User: The target is a DUF721 domain-containing protein from unclassified Candidatus Gracilibacteria.

Target sequence: MRICYFILKSMKLHLSEQKKILFIKTSVWNSIKNIFQVKKDLDISKYLISIKILENKVIIRTNKPIFNSEAILLEDEIKGEINQKLKKAEIDFEFELIYK

Starting nanobody, numbered sequentially: QVQLQESGGGLVQAGGSLRLSCAASGGTLSIDNYAWFRQAPGKAREFAAGINLVTGSTDYEDSVKGRFTISRDNAKNTMYLQMNSLKPEDTAVYYCAAAADSPLRVLRKESDYDYWGKGTQVTVSS

Backbone model:
Amino acid sequence: MRICYFILKSMKLHLSEQKKILFIKTSVWNSIKNIFQVKKDLDISKYLISIKILENKVIIRTNKPIFNSEAILLEDEIKGEINQKLKKAEIDFEFELIYK
Amino acid sequence: QVQLQESGGGLVQAGGSLRLSCAASGGTLSIDNYAWFRQAPGKAREFAAGINLVTGSTDYEDSVKGRFTISRDNAKNTMYLQMNSLKPEDTAVYYCAAAADSPLRVLRKESDYDYWGKGTQVTVSS
């Protein structure tokens, strides 16, 4: 049995996936900030509490419920910018944005 | 399970520099925050510097501002603390700490961090 091979391959995949998840979170963060700045002239960075990725779901928590409804109205623009960044990085990731 | 290993500590004369490293291995896919805490002899462990990896934000305890710089190397999954203009008051054990799926800000409290290294000694002589 190639136990060392499986352990090494698992560690390599874990590190690669870790970098991809961080890149997705950073892309989401920057895209939401930019779209609100461009469309609403509003810096919303202090209102975004967390970003969590669970499978195909990007869960965004905010401390201002009014931003959740505004983000839903801007969803096509926000997803468009995220998808541009992911395409540039050659990341194939289909996702839902979920605001809480 | 995430494991953190500090290195780069040692003895240095006042005015000198050291660079601490924190290598992360194993564990979770979702570390968002790193920090350095330090514990001087006979004192509580206190926040020195922190970074949020999603936002790129950094924050520092007032006594180290302008002298310490926290950063990371994307290629190596390693976090650094560059310490310049060291003073005898900087003598402490320095701990690397990490938090996963954490808020989009720099976290300053010990209780905010899930994973801890064993610490590395920094001694600054007069």
């Amino acid at each position: 049995m190639r136990i060392c091979y499986f352990i090494l391959k698992s560690m390599k995949l874990h590190l690669s996936e870790q970098k991809k998840i961080l890149f997705i979170k950073t892309s989401v963060w920057n895209s939401i900030k930019n779209i609100f700045q461009v469309k609403k002239d509003l810096d919303i960075s202090k209102y975004l509490i967390s970003i969590k990725i669970l499978e195909n779901k990007v869960i965004i928590r905010t401390n201002k419920p009014i931003f959740n409804s505004e983000a839903i109205l801007l969803e096509d623009e926000i997803k468009g910018e995220i998808n541009q960044k992911l395409k540039k990085a050659e990341i194939d990731f289909e996702f839902e944005l979920i605001y809480k | 399970q995430v494991q953190l290993q500090e290195s780069g500590g040692g003895l240095v004369q006042a005015g000198g520099s050291l660079r601490l490293s924190c290598a992360a291995s194993g564990g979770t896919l979702s570390i968002d925050n790193y920090a350095w805490f330090r514990q001087a002899p006979g004192k509580a462990r206190e926040f020195a510097a922190g970074i949020n990896l999603v936002t790129g934000s950094t924050d520092y305890e007032d006594s180290v501002k302008g002298r310490f710089t926290i950063s990371r190397d994307n290629a190596k999954n390693t976090m650094y603390l560059q310490m310049n203009s060291l003073k005898p008051e900087d003598t402490a054990v320095y701990y690397c700490a990490a938090a996963a799926d954490s808020p989009l800000r720099v976290l300053r409290k010990e209780s905010d961090y899930d994973y801890w290294g064993k610490g590395t000694q920094v001694t600054v002589s007069s």

All structures and outcomes here come from computation, not measurement.

The binder's G27 grazes target H14, L29 packs against target E17, Q18 and I21, and L104 contacts target W29 and L48 through I51, pairing backbones with I49. Does G27Q/L29F/L104E cost any predicted binding?

Model: Yes, a great deal, and no reliable pose emerges. Putting charged glutamate against a largely hydrophobic patch is a plausible cause, though the three mutations can't be separated.

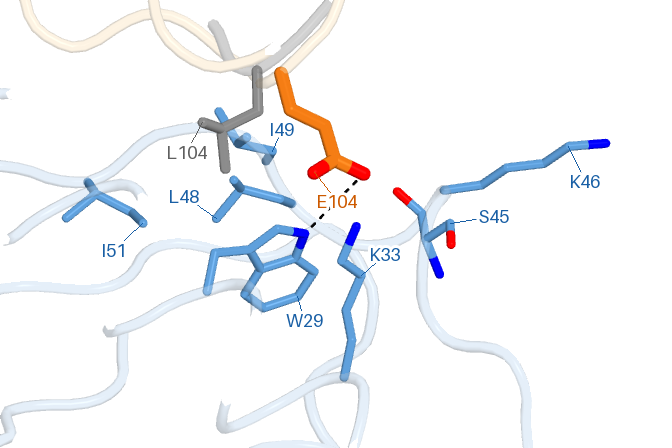
L104E near target W29, L48 and I49, with the old side chain gray, the new one orange and target residues blue. These views use one predicted model apiece and draw its polar contacts as dashes; the text counts only contacts that most of the models share.

User: Binder S30 brushes target K25, while T55 and L104 both lean on target W29. How does modelled binding shift, if at all, with S30Q/T55M/L104N?

Model: It shifts sharply downward, leaving the binder's placement uncertain. Asparagine is near leucine's size but polar, so that site may need hydrophobicity.

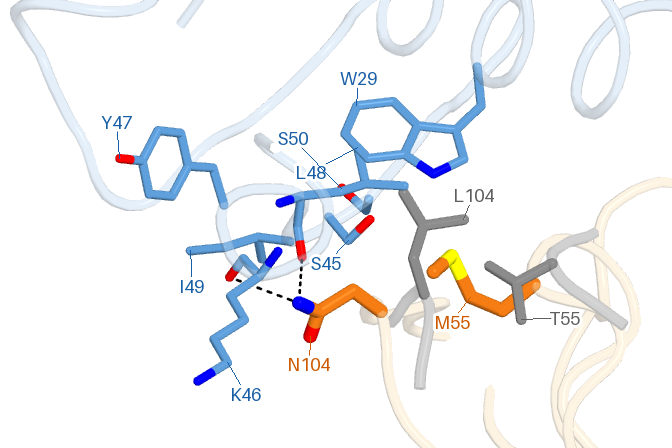
L104N and T55M beside target W29, L48 and I49.

User: Binder L29 rests on the target helix around Q18, and D101 forms a salt bridge with target K25 and touches K52. Briefly: L29I/D101Y and predicted binding?

Model: Impairs it severely, with no dependable pose. Losing a negative charge between two target lysines seems likelier to matter than reshaping the leucine.

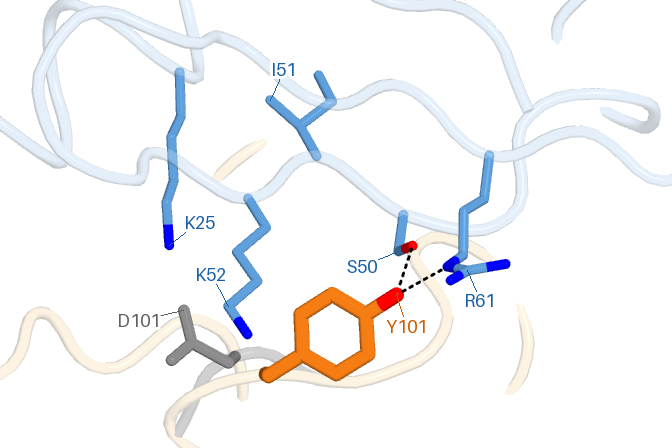
D101Y with target K25, K52 and R61.

User: Binder G26 has a backbone hydrogen bond to target H14, L29 meets target E17, Q18 and I21, and T55 meets target W29. True or false: G26H/L29F/T55P is predicted to bind less tightly than the baseline.

Model: True, far less tightly, and its pose is unresolved. Replacing glycine or adding proline restricts the backbone, so either CDR1 or CDR2 could be distorted.

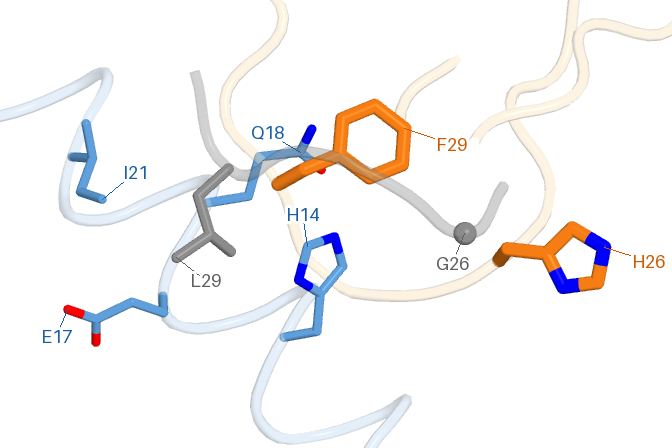
L29F and G26H, laid onto the baseline pose, near target H14, Q18 and I21.

User: Binder T28 hydrogen-bonds to target Q18 through the backbone, L29 lies against Q18 and its neighbors, and L53 sits on target L22. Which direction does computed binding take with T28S/L29M/L53Y?

Model: No real change, so the baseline stays. Binder S28 only skims target Q18 and I21, M29 skims Q18, and Y53 keeps the L22 contact. The original contacts at 28 and 29 appear dispensable.

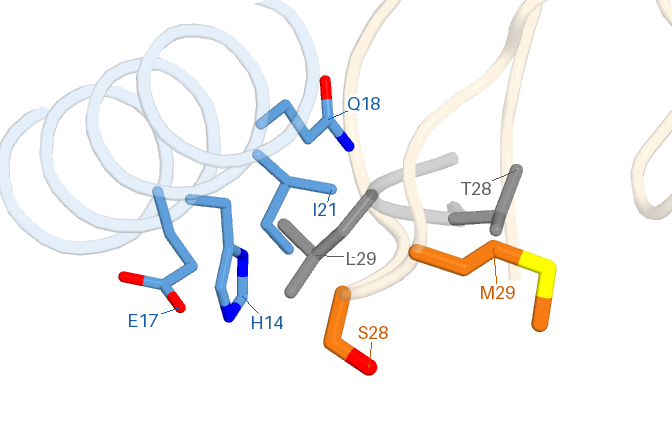
L29M and T28S alongside target E17, Q18 and I21.

User: Binder V54 packs against target K25 and W29, and P103 lightly touches target I49 and S50. Does V54L/P103L cost anything in predicted binding?

Model: Yes, the loss is large, with no trustworthy pose. Leucine branches farther out than valine and may fit poorly, or removing proline may loosen CDR3 beside L104.

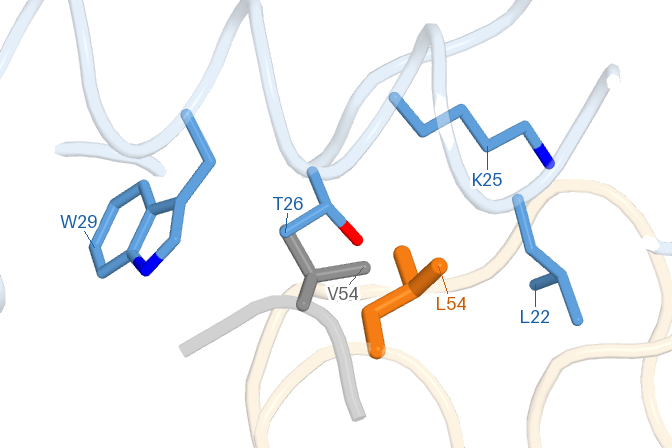
V54L among target L22, K25, T26 and W29.

User: Binder A100 has no lasting target contact, S102 grazes target S50, and L104 covers target W29 and L48 through I51. How does modelled binding shift with A100D/S102L/L104F?

Model: Steeply downward, and the complex is poorly defined. Phenylalanine is hydrophobic, so shape may also matter at 104, although the other CDR3 mutations could be responsible.

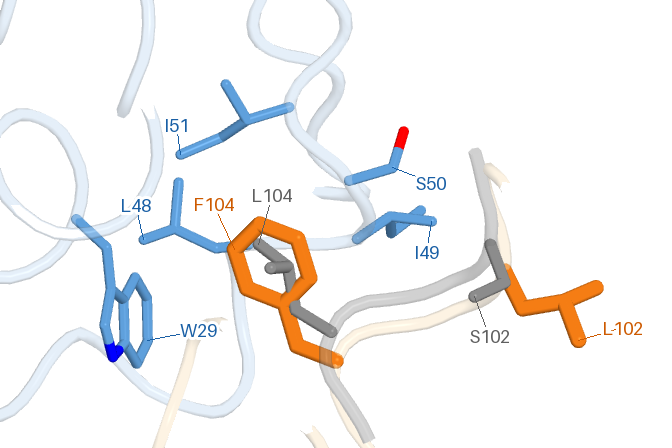
L104F and S102L near target W29, I49 and S50.

User: Binder L29 contacts target E17, Q18 and I21, while Y34 makes no consistent contact. Briefly: L29A/Y34R and predicted binding?

Model: Improves it, making this the new baseline. Binder A29 just brushes target Q18, and R34 stays out of contact. Elsewhere, binder N74 gains packing on target L22, and D101 switches its salt bridge from target K25 to K52. The benefit may be an indirect resettling of the loops.

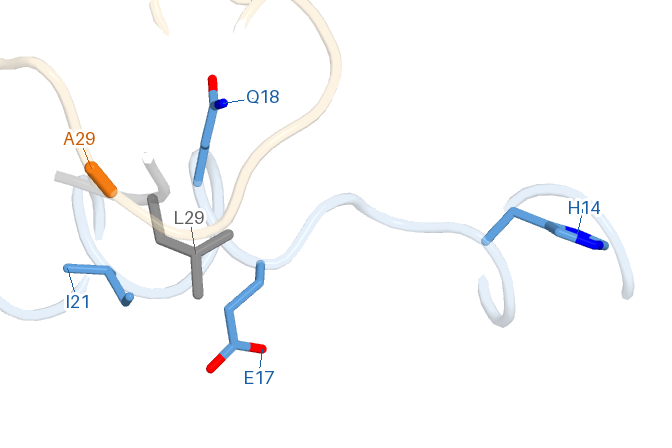
L29A facing target E17, Q18 and I21.

User: Binder A29 skims target Q18, and neither R34 nor A100 steadily touches the target. True or false: A29S/R34M/A100V is predicted to bind less tightly than the baseline.

Model: False; predicted binding is tighter, and all three mutations carry forward. Binder S29 gains a backbone hydrogen bond to target Q18, while M34 and V100 make no steady contact. D101's salt bridge returns from target K52 to K25, and binder N74 and N77 lose their contacts with target L22 and Q18, respectively. This mixed exchange doesn't clearly explain the gain.

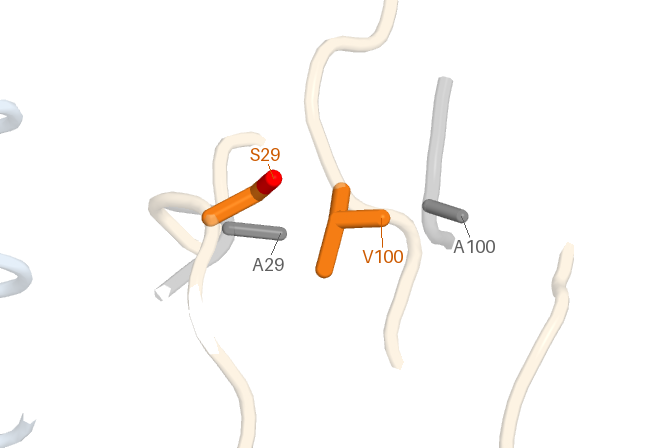
A29S and A100V, with no target residue close enough to draw.

User: Binder S29 now has that bond to target Q18, and L53 rests on target L22. For S29W/L53Q, indicate the direction of any change in computed binding.

Model: Downward, by a wide margin. The pose moves, and the new tryptophan hardly reaches target Q18. Binder Q53 still meets target L22, but a polar amide probably suits leucine poorly. Tryptophan's bulk could also contribute.

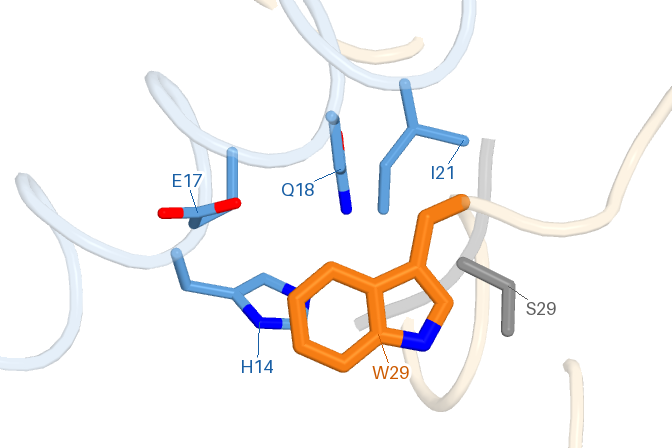
S29W beside target H14, E17, Q18 and I21.

User: Binder G26 now hydrogen-bonds to target Q18 through the backbone, and L104 still lies between target W29 and the I49 strand. Does G26T/L104Y cost any predicted binding?

Model: Yes, much of it, and no credible pose remains. Threonine may strain the CDR1 backbone, while tyrosine may be too bulky for leucine's site.

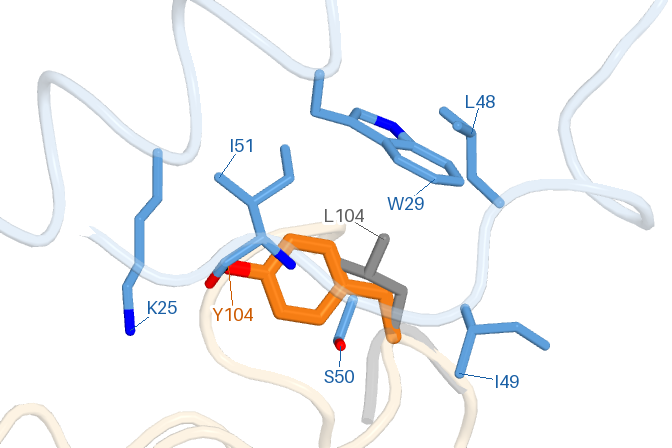
L104Y with target W29, L48, I49 and I51.

User: Binder G26 and G27 both make backbone hydrogen bonds to target Q18. S30 packs against target I21 and L22 and hydrogen-bonds to K25. How does modelled binding shift with G26Y/G27N/S30T?

Model: It shifts downward. Binder Y26 packs against target Q18, N27 grazes it, and T30 retains its packing, but all three hydrogen bonds disappear. Binder D101 picks up target K52, while V54 leaves target W29. The added packing apparently can't make up for those losses.

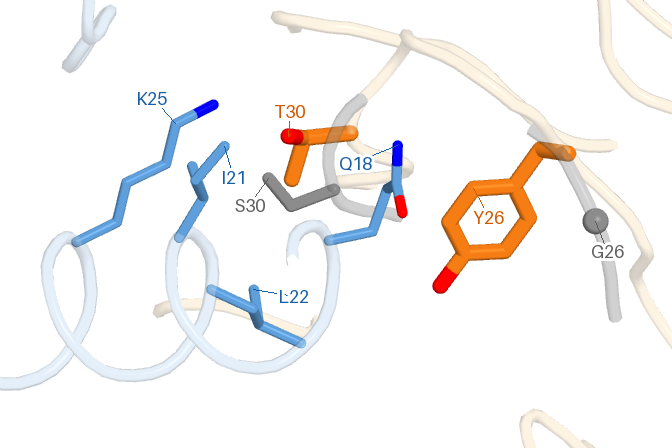
S30T and G26Y near target Q18, I21, L22 and K25.

User: Binder G26 and S29 hold target Q18 by backbone hydrogen bonds, and D101 pairs with target K25. Briefly: G26E/S29W/D101A and predicted binding?

Model: Impairs it greatly, without a settled pose. Alanine cannot form the salt bridge, and CDR1's hold on target Q18 may suffer too.

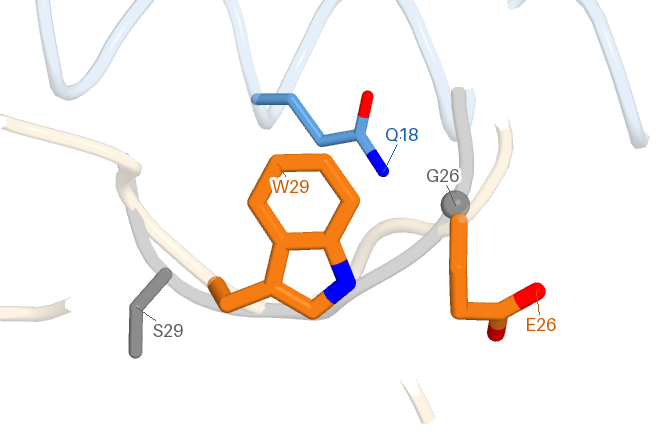
S29W and G26E beside target Q18.

User: Binder S29 bonds to target Q18, M34 has no steady contact, and V54 sits against target K25 and W29. True or false: S29F/M34R/V54I is predicted to bind less tightly than the baseline.

Model: False; it is predicted to bind more tightly and becomes the baseline. Binder F29 only brushes target Q18, R34 stays out of contact, I54 keeps both of valine's partners, and D101 adds packing on target K52. Isoleucine preserves valine's branching and may fill the space better, though its contribution isn't isolated. The earlier L29F mutants therefore probably suffered from their other mutations or their background.

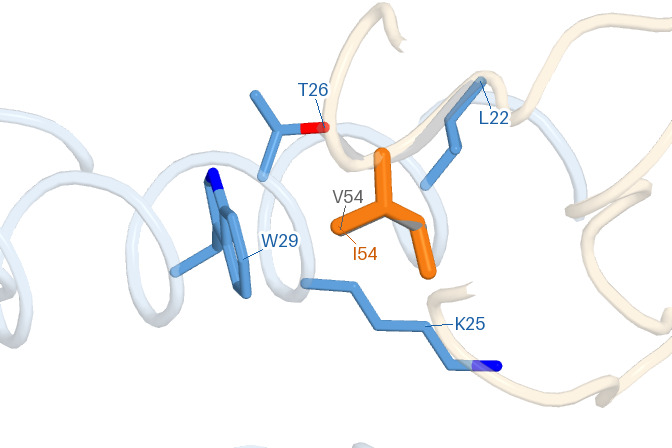
V54I among target L22, K25, T26 and W29.

User: Binder L53 touches target L22, D101 engages target K25 and K52, and L104 spans target W29 and L48 through I51. Which direction does computed binding take with L53Y/D101Y/L104Y?

Model: Far downward, with no convincing pose. L53Y was tolerated earlier, which points toward the lost charge at 101 or the ring at 104.

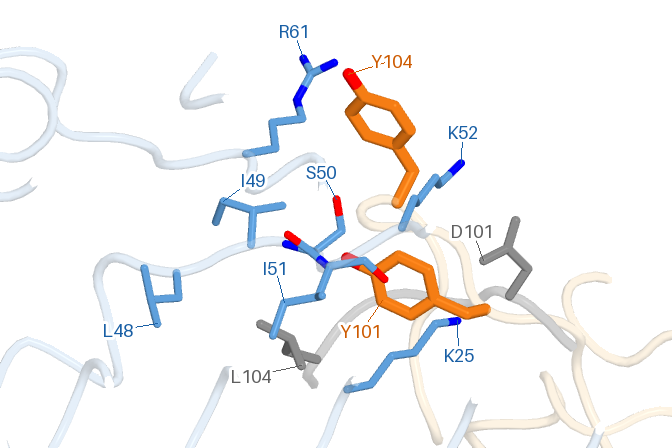
L104Y and D101Y, laid onto the baseline pose, near target K25, I49 and K52.

User: Binder F29 grazes target Q18, D101 bridges to target K25, and L104 packs against target W29 and the I49 strand. Does F29R/D101L/L104F cost any predicted binding?

Model: Yes, heavily, and the binder can't be placed reliably. Both main CDR3 contacts change again, and arginine adds positive charge near a lysine-rich surface. Any of these could contribute.

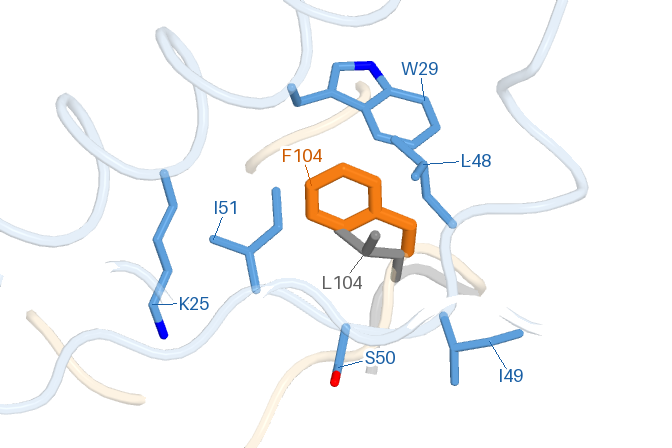
L104F, laid onto the baseline pose, beside target W29, I49 and I51.

User: Which design is best overall, and what does this target want?

Model: The best carries L29F, Y34R, V54I and A100V relative to the start, with far better predicted binding and a confidently modelled interface.

Final sequence: QVQLQESGGGLVQAGGSLRLSCAASGGTFSIDNRAWFRQAPGKAREFAAGINLITGSTDYEDSVKGRFTISRDNAKNTMYLQMNSLKPEDTAVYYCAAAVDSPLRVLRKESDYDYWGKGTQVTVSS

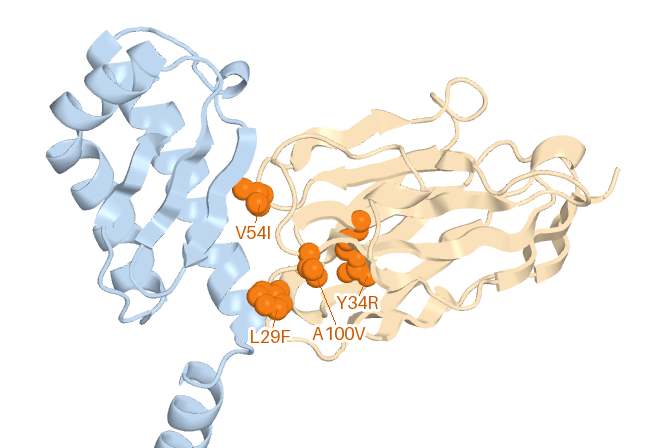
The final complex, target pale blue and binder pale orange, with side chains that differ from the start as orange spheres.

In CDR3, the predictions favor leucine at binder 104, packed against target W29 and L48 through I51 and pairing backbones with I49, and aspartate at 101, beside target K25 and K52.

In CDR1, they favor glycines at 26 and 27 for backbone bonds to target Q18, serine at 30 against target I21, L22 and K25, and D32 as another salt bridge to K25. Position 29 accepts varied side chains, though both tryptophan mutants fare badly.

In CDR2, they favor leucine or tyrosine at 53 on target L22, isoleucine or valine at 54 on K25 and W29, and T55 on W29. Framework A75 and N77 add hydrogen bonds to target K19 and Q18.

They argue against polar or aromatic residues at binder 104, removing the charge at 101, and replacing G26. Each of those mutations comes with others, so the evidence is a recurring pattern rather than an isolated effect.